Designing a nanobody against formylmethanofuran dehydrogenase subunit E

The nanobody in this tutorial covers a mostly helical surface on subunit E of formylmethanofuran dehydrogenase. The patch joins the beginning of the target chain to a helix much further along the sequence, and it mixes hydrophobic side chains with charged ones, many of them acidic.

Target sequence: MDDNLRDWDRAVAFHGHTCPGLAIGYRAAKIALRELAAGRASDEELVAIVETDACGVDALQVLTGCTLGKGNLLYRDYGKHVFTVGNRNTGAAVRVAFTGGSWQEDEEYRQLRARVLGGQATPAEKETYGRYQEQRLQHILEAPEEEIFKAEHVELVLPPKARLFNSVTCSFCGEPVAEVRARVREGRFACIPCAEKYSRGWGED

Starting nanobody: EVQLVESGGGLVQAGGSLRLSCVASGISIRFHSMAWYRQPPGNERDWVATIFLSEKDYADSVKGRFTVSRDNAKNTLYLQMNSLEPEDTATYYCWDYFNDIWGQGTLVTVSS

Predicted complex (target, then binder):
């Protein structure tokens, strides 16, 4: 069985359903991994940089093994469907941007989407919206890469690796917090939520 | 409920052809990886072919002789089997990887 053909199913199983956003991340990850493998030794430590927190990040995590919890997935909140996958050891990376190609959303589609998301759509309108979503999904999955993606080889630029840090106890909620993330409030350690929350005072309400 | 129903099996002479069908209900197969497996008498299930959209992959033992295809409008998976050999005798199953659902199978017997 070809594991490459199973990658989509693994991404869908992780994410819980099919959608256009998942397909964007799926294709971007396959492009990046292919381009990295073409220039590469076998023992790689991968890292990913994502410029969105949309559904496609789930597919990228599944295909690359770069995850938030492992600390080898970095998020930059730019709102762009851009996925960079690199090798930490060589410094080589591939940046894949979704460009959308010639796919056009007309005013009818935008109005239909608004009614569906707002809970105002009829059953017929929900069905029509579903057909639009399937068409978009198929387009993203099957369109030539060069029509809907731009890929480029780049140098991997990472922030310094996180160091191991001691935990301290928040004096206000009692929860442990990494020392480097703790604040000082009233001469005591505080987690960020407690430091920011108590600037309003819990007696103000 | 998701169901897969195979049909098209039967008795055929070596060198002949058969076309198997797998009709899905309760799920659209359009965006799922679908597969054919076969179970020879007294043996474990063996992978035969997989399809995802237009991408297809085959076991070495059937490559060049079998073709997997799909009709999304009929929600049906097909396996065209040509140049059949007695070792192709098996119960053939379709499988939806995402839901982990199997059909009941259709028996193919290839006589020498």
């Amino acid at each position: 069985m070809d594991d490459n053909l199973r990658d989509w199913d693994r991404a869908v199983a992780f994410h819980g359903h099919t959608c256009p956003g998942l397909a964007i991340g799926y294709r971007a990850a396959k492009i990046a991994l292919r381009e990295l493998a073409a220039g590469r030794a076998s023992d790689e430590e991968l890292v990913a940089i994502v410029e969105t927190d949309a559904c496609g990040v789930d597919a990228l995590q599944v295909l690359t093994g770069c995850t938030l919890g492992k600390g080898n997935l970095l998020y930059r909140d730019y709102g762009k469907h851009v996925f960079t996958v690199g090798n930490r050891n060589t410094g080589a990376a591939v940046r894949v941007a979704f460009t959308g190609g010639s796919w056009q959303e007309d005013e009818e589609y935008r109005q239909l989407r608004a009614r569906v998301l707002g809970g105002q759509a009829t059953p017929a309108e929900k069905e029509t919206y579903g057909r639009y979503q399937e068409q978009r999904l198929q387009h993203i999955l099957e369109a030539p890469e060069e029509e809907i993606f731009k890929a480029e080889h780049v140098e991997l630029v990472l922030p310094p690796k996180a160091r191991l840090f001691n935990s301290v106890t928040c004096s206000f909620c009692g929860e442990p917090v990494a020392e480097v993330r703790a604040r000082v409030r009233e001469g005591r350690f505080a987690c960020i939520p407690c430091a920011e929350k108590y600037s309003r005072g819990w007696g103000e309400d | 409920e998701v169901q897969l129903v195979e049909s098209g099996g039967g008795l055929v002479q070596a060198g002949g052809s058969l076309r198997l069908s797998c009709v899905a209900s309760g799920i659209s197969i359009r965006f799922h990886s679908m597969a054919w497996y076969r179970q020879p008498p007294g043996n474990e299930r063996d992978w035969v072919a997989t399809i995802f959209l237009s991408e297809k992959d085959y076991a070495d033992s059937v490559k060049g002789r079998f073709t997997v295809s799909r009709d999304n409008a009929k929600n049906t998976l097909y396996l065209q089997m040509n140049s059949l050999e007695p070792e192709d005798t098996a119960t053939y199953y379709c499988w939806d990887y995402f839901n982990d659902i199997w059909g009941q199978g259709t028996l193919v017997t290839v006589s020498s």

All structures and outcomes here are predictions from a structural model, plausible but untested by experiment. Residues are numbered sequentially along each chain, not by an antibody scheme, and the nanobody's three binding loops are CDR1, CDR2 and CDR3. Each mutant is made from the best design so far, called the baseline, and is compared with it.

1. Would D57→N, in the binder's CDR2, help or hurt the interaction with the target? It is predicted to hurt. D57 lies against the target's D2 and hydrogen-bonds to its backbone, bringing two negative charges close together. Asparagine would remove that repulsion while keeping a similar shape, yet the mutant cannot be placed reliably on the target. The contacts do not explain why, and D57 stays.

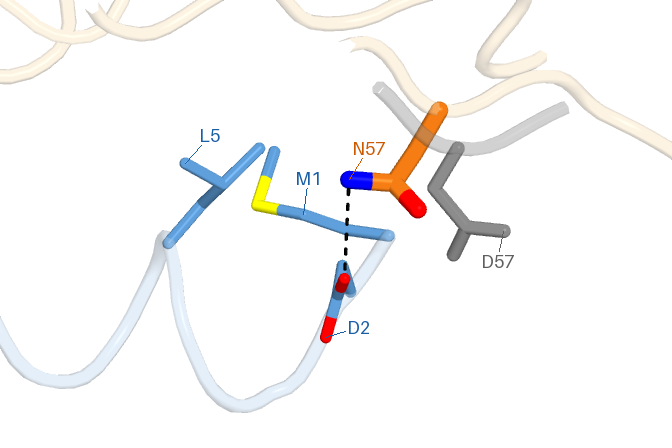
D57→N near target residues M1, D2 and L5, with the old side chain in gray, the new one in orange and the target's residues in blue. These views use one predicted model apiece and draw its polar contacts as dashes; the text counts only contacts that most of the models share.

2. How does L53→I, also in CDR2, look for binding? Poor; predicted binding deteriorates. L53 rests against L141 and E142 on the target's later helix, whereas the mutant has no dependable bound position. Isoleucine is just as large as leucine but branches closer to the backbone, so the fit here may depend on shape as well as hydrophobicity. The baseline keeps leucine.

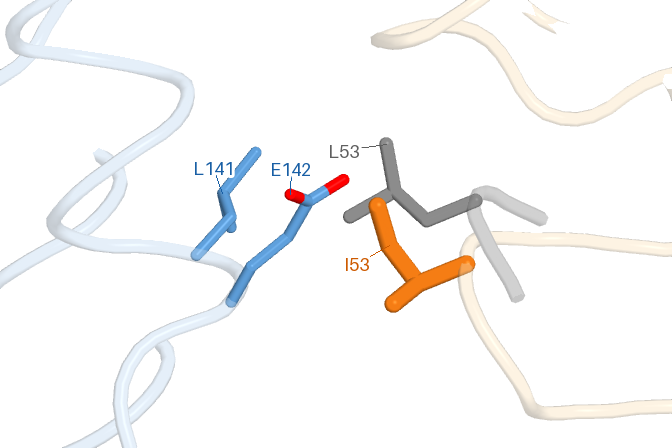
L53→I beside target residues L141 and E142.

3. Which direction does the affinity for the target move with S33→Q in CDR1? Downward, in the prediction. S33 hydrogen-bonds to the target's D9 through both its backbone and its side chain, and also bonds to the backbone of the target's L5. With glutamine, the binding arrangement becomes uncertain. Although still polar, this side chain is probably too long to reproduce such close bonds, and serine remains.

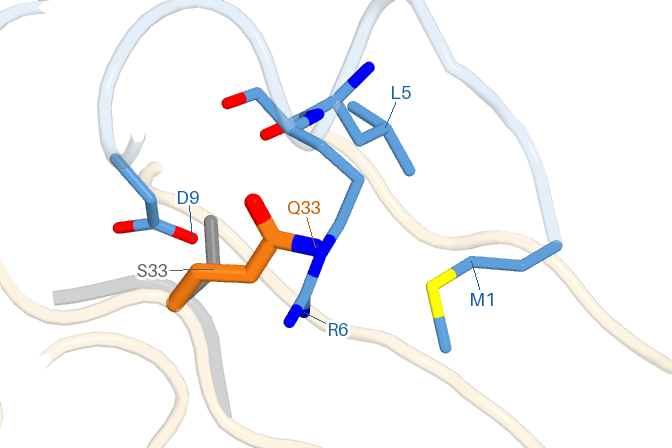
S33→Q, with the mutant laid onto the baseline's pose, near target residues L5, R6 and D9.

4. Would T50→R in CDR2 help or hurt the interaction? Hurt, according to the model. The compact T50 touches the target's L5. Arginine might seem a good partner for the acidic residues nearby, but it puts a long, charged chain beside a leucine, where there may be little room. No convincing complex emerges, and the change is dropped.

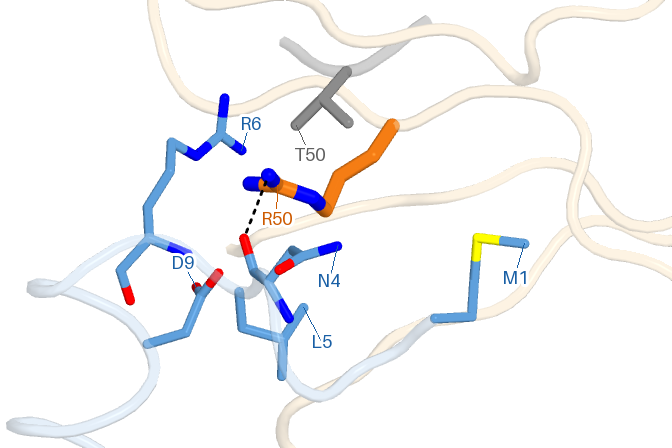
T50→R among target residues M1, N4, L5, R6 and D9.

5. How does R30→S in CDR1 look for binding? Unfavorable, with weaker binding expected. R30 forms a salt bridge with the target's E134 and a hydrogen bond with its Q138. Serine has neither the charge nor the reach of arginine, so losing those links is the likely cause, though the mutant's placement is too uncertain to inspect. The baseline is unchanged.

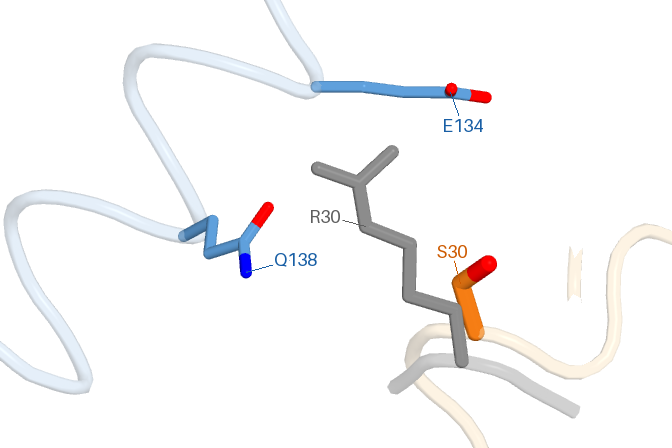
R30→S with target residues E134 and Q138.

6. Which way does affinity move with F52→Y in CDR2? The computed affinity falls. F52 sits against a hydrophobic group of target residues, W8, Y26 and L141. Tyrosine adds only a hydroxyl, but burying one without a hydrogen-bond partner is costly. That may be the trouble here, although the model offers no trustworthy structure to check. Phenylalanine stays.

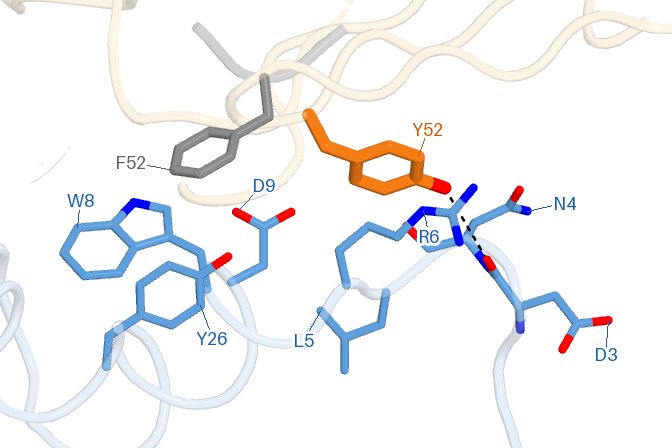
F52→Y near target residues including L5, W8, D9 and Y26.

7. Would F98→V in CDR3 help or hurt the interaction? It is predicted to help. F98 leans on V12 and A13 in the target's first helix, while the smaller valine meets D9 and V12. Elsewhere, the binder's F52 loses touch with the target's Y26. A compact side chain may let CDR3 settle more comfortably along the helix, though the contacts alone show no clear gain. The V98 mutant becomes the baseline.

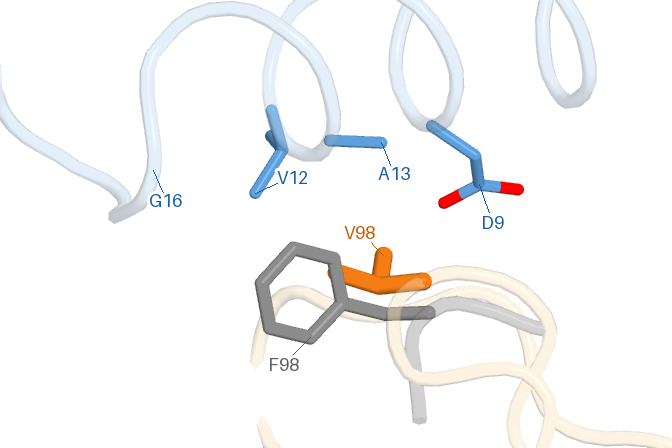
F98→V alongside target residues D9, V12, A13 and G16.

8. How does S28→T in CDR1 look for binding? Poor; modelled binding weakens. S28 only grazes the target's E134, yet with threonine the binder has no well-defined position on the target. So light a contact does not explain the loss. The added methyl group might disturb the shape of the loop, and the baseline keeps S28.

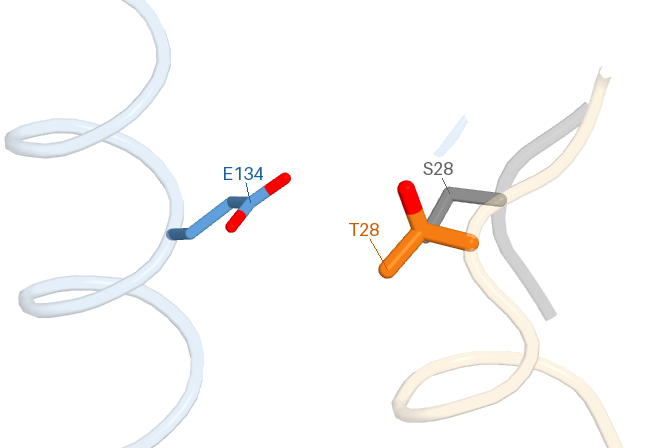
S28→T near target residue E134.

9. Which direction does affinity move with S33→T, D57→N and V98→T together, one change in each CDR? Downward, the model predicts. T33 touches the target's D9 and still hydrogen-bonds to it, but the backbone bond that S33 makes is gone. N57 brushes the target's D2 and L5, whereas D57 has no lasting contact in this baseline. T98 stays against the target's V12 and swaps valine's packing against D9 for a hydrogen bond, while the binder's R30 gains packing against E134. The missing backbone bond is a plausible cause, but the three changes cannot be judged separately. None is kept.

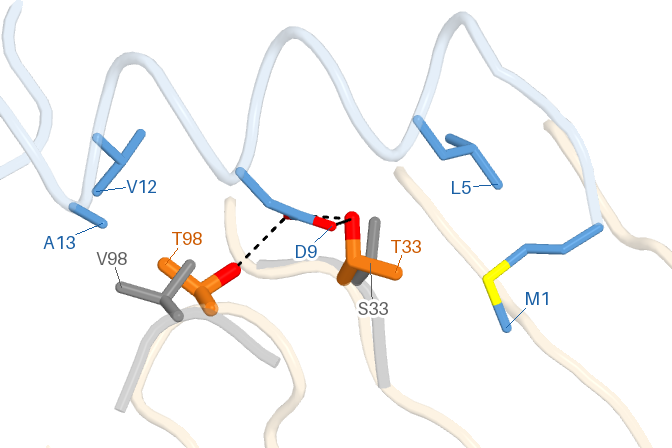
S33→T and V98→T with target residues L5, D9, V12 and A13.

10. Would S33→L help or hurt the interaction? It is expected to hurt badly. In the baseline, S33 holds the target's D9 through backbone and side-chain hydrogen bonds. Leucine has no hydroxyl to offer and would press a bulky, oily group against a carboxylate. That mismatch probably explains why no reliable complex is found, and the change is discarded.

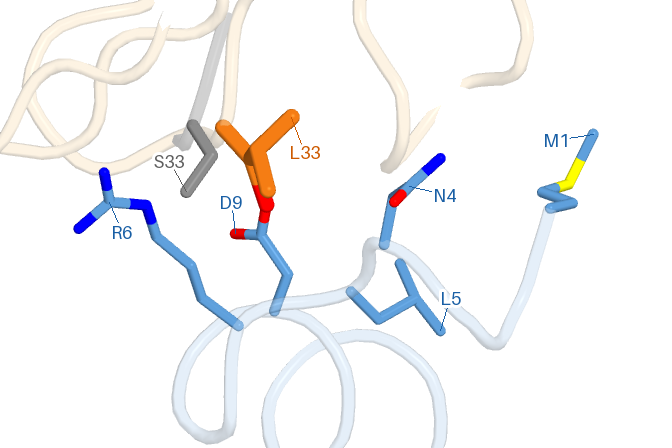
L33 replacing serine (S33→L) near target residues L5, R6 and D9.

11. How does S33→D look for binding? Very poor; predicted binding deteriorates sharply, and the mutant's position is unresolved. Aspartate is small and polar, but its charged side chain cannot donate a hydrogen bond to the target's D9 as serine does, and would be expected to repel it. Taken with the earlier mutants, this suggests that the position needs a very small hydrogen-bond donor. S33 stays.

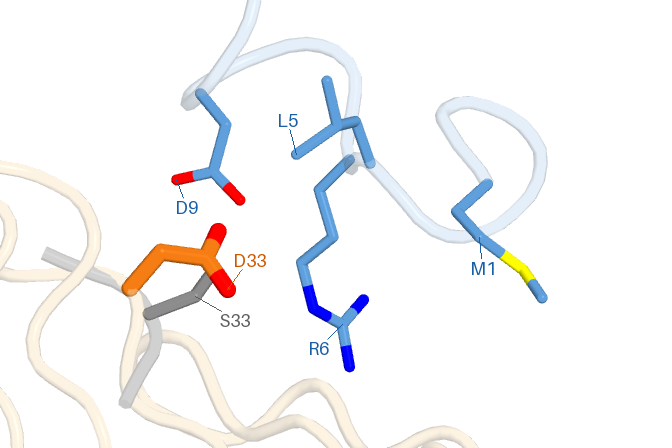
S33→D near target residues M1, L5, R6 and D9.

12. Which direction does affinity move with R30→K in CDR1, D57→E in CDR2 and D100→Q in CDR3? Upward, by prediction. K30 keeps the salt bridge to the target's E134 but gives up arginine's hydrogen bond to Q138. E57 lightly touches the target's N4 and R6, where D57 has no stable partner, and neither residue at position 100 engages the target consistently. The binder's Y97 also gains contact with the target's N4, and V98 with A13. Removing a negative charge may suit this acidic surface, but no single change can take the credit. All three enter the baseline.

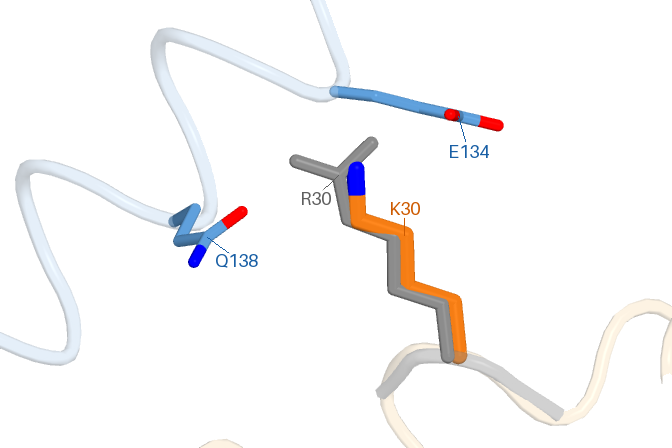
R30→K with target residues E134 and Q138.

13. Would E55→K in CDR2 help or hurt the interaction? Help, the model says. In this baseline E55 forms a salt bridge with the target's R6, while K55 finds no regular partner and the binder shifts on the target. Its Y97 moves from the target's N4 to R6, its W47 leaves N4, and its F52 leaves R6. Losing a salt bridge does not itself explain a gain. The new seating may be more favorable, or a more positive binder may suit a target segment carrying D2, D3, D7 and D9. K55 is carried forward.

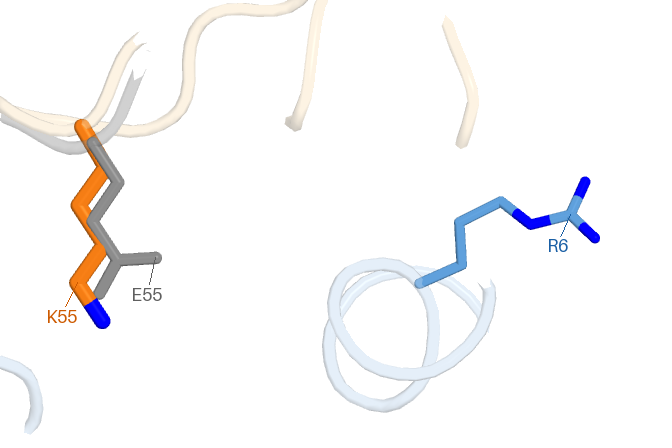
E55→K near target residue R6.

14. How does F31→Y in CDR1 look for binding? Very unfavorable, with a large drop in computed binding. F31 nestles among the target's T18, E134, L137, Q138 and L141, and its backbone hydrogen-bonds to W8. Tyrosine keeps most of this and adds a hydrogen bond to the backbone of E134. However, the T18 contact disappears, as does a hydrogen bond between the binder's S54 and the target's E142. Making room for the hydroxyl may strain a snug fit, though these modest differences only partly explain so large a loss. F31 remains.

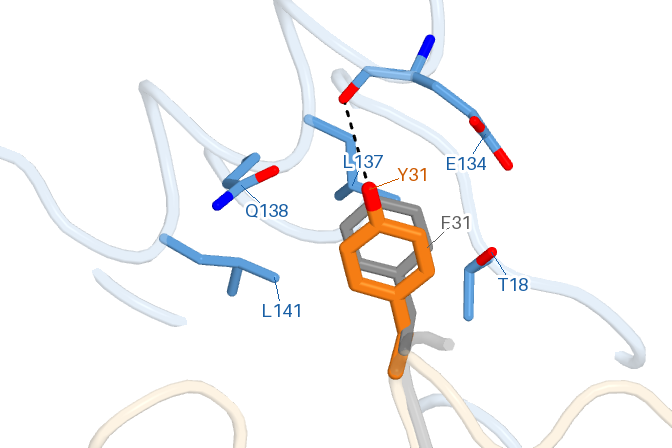
F31→Y among target residues T18, E134, L137, Q138 and L141.

15. Which way does affinity move with F52→K? Steeply downward, as modelled. The F52 ring lies against the target's W8 and L141, and lysine leaves both for L5. Other binder residues lose contacts too: F31 with the target's L141, L53 with E142 and Y97 with R6, although K30 gains packing against E134. The ring seems to support a hydrophobic core that a flexible, charged chain cannot maintain. The baseline stands.

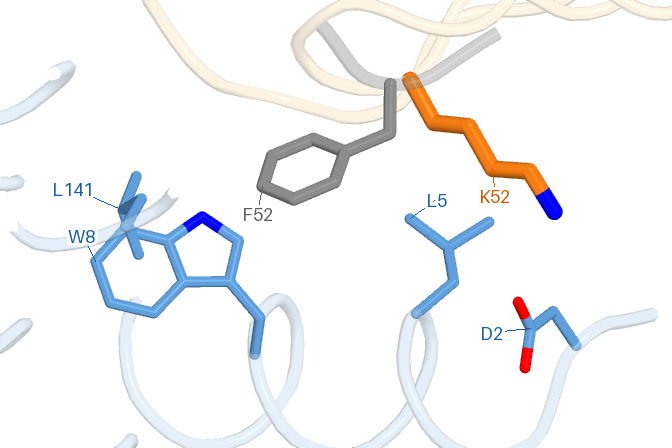
F52→K with target residues D2, L5, W8 and L141.

16. Would F52→W help or hurt the interaction? Neither, really; predicted binding is about the same. Tryptophan preserves the contacts with the target's W8 and L141 and extends to L5 and Y26, but the binder's S54 loses its hydrogen bond to E142. The wider packing and the lost bond may roughly cancel. With no clear gain, the baseline keeps F52.

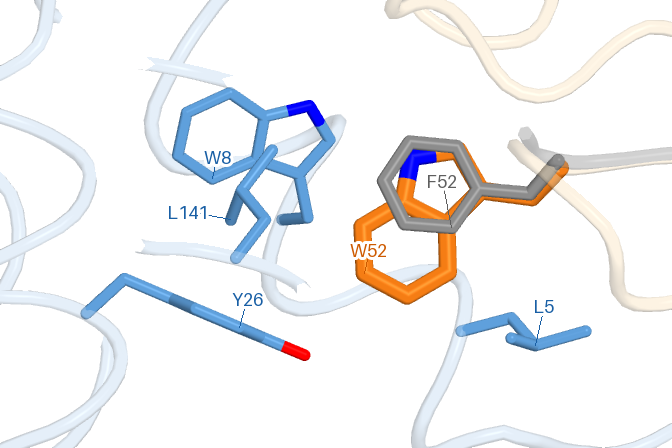
F52→W with target residues L5, W8, Y26 and L141.

The best design overall is mutant 13, which carries R30→K, E55→K, D57→E, F98→V and D100→Q. It is predicted to bind far better than the starting nanobody, and its interface is modelled with moderate confidence.

Final nanobody: EVQLVESGGGLVQAGGSLRLSCVASGISIKFHSMAWYRQPPGNERDWVATIFLSKKEYADSVKGRFTVSRDNAKNTLYLQMNSLEPEDTATYYCWDYVNQIWGQGTLVTVSS

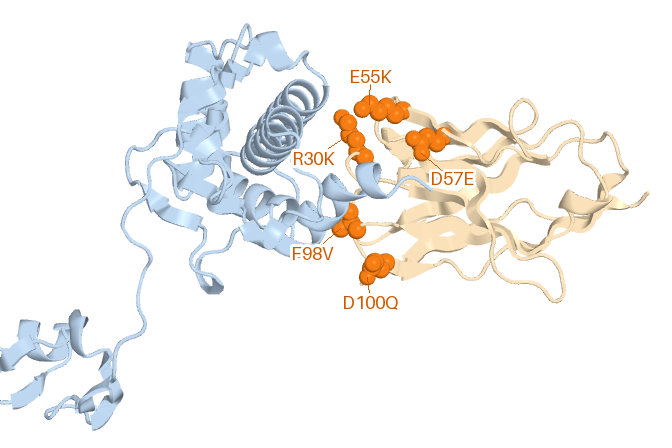
The whole final complex, with the target in pale blue, the binder in pale orange and the side chains that differ from the start as orange spheres.

What, then, does this target want from a binder? The predictions favor a hydrophobic center in which the binder's F31, F52 and L53 gather around the target's L141 and its neighbors. Among the residues tried, position 31 does best with phenylalanine, position 52 with phenylalanine or tryptophan, and position 53 with leucine. Along the target's first helix, Y97 covers R6 and D9, and a compact valine at position 98 is preferred to phenylalanine.

Around that center, the predictions favor a few precise polar links: serine at position 33 for the target's D9, a long, positive side chain at position 30 for E134, and possibly the bond from S54 to E142, which no change tests directly. Lysine is preferred to glutamate at position 55 even without a direct partner, while E57 and Q100 are supported only as part of a combined change.

The changes to avoid, by the same predictions, are added bulk or negative charge at position 33, tyrosine at 31 or 52, lysine at 52, arginine at 50 and a short, neutral residue at 30. Even conservative changes deserve caution, since S28→T, L53→I and D57→N each weaken modelled binding.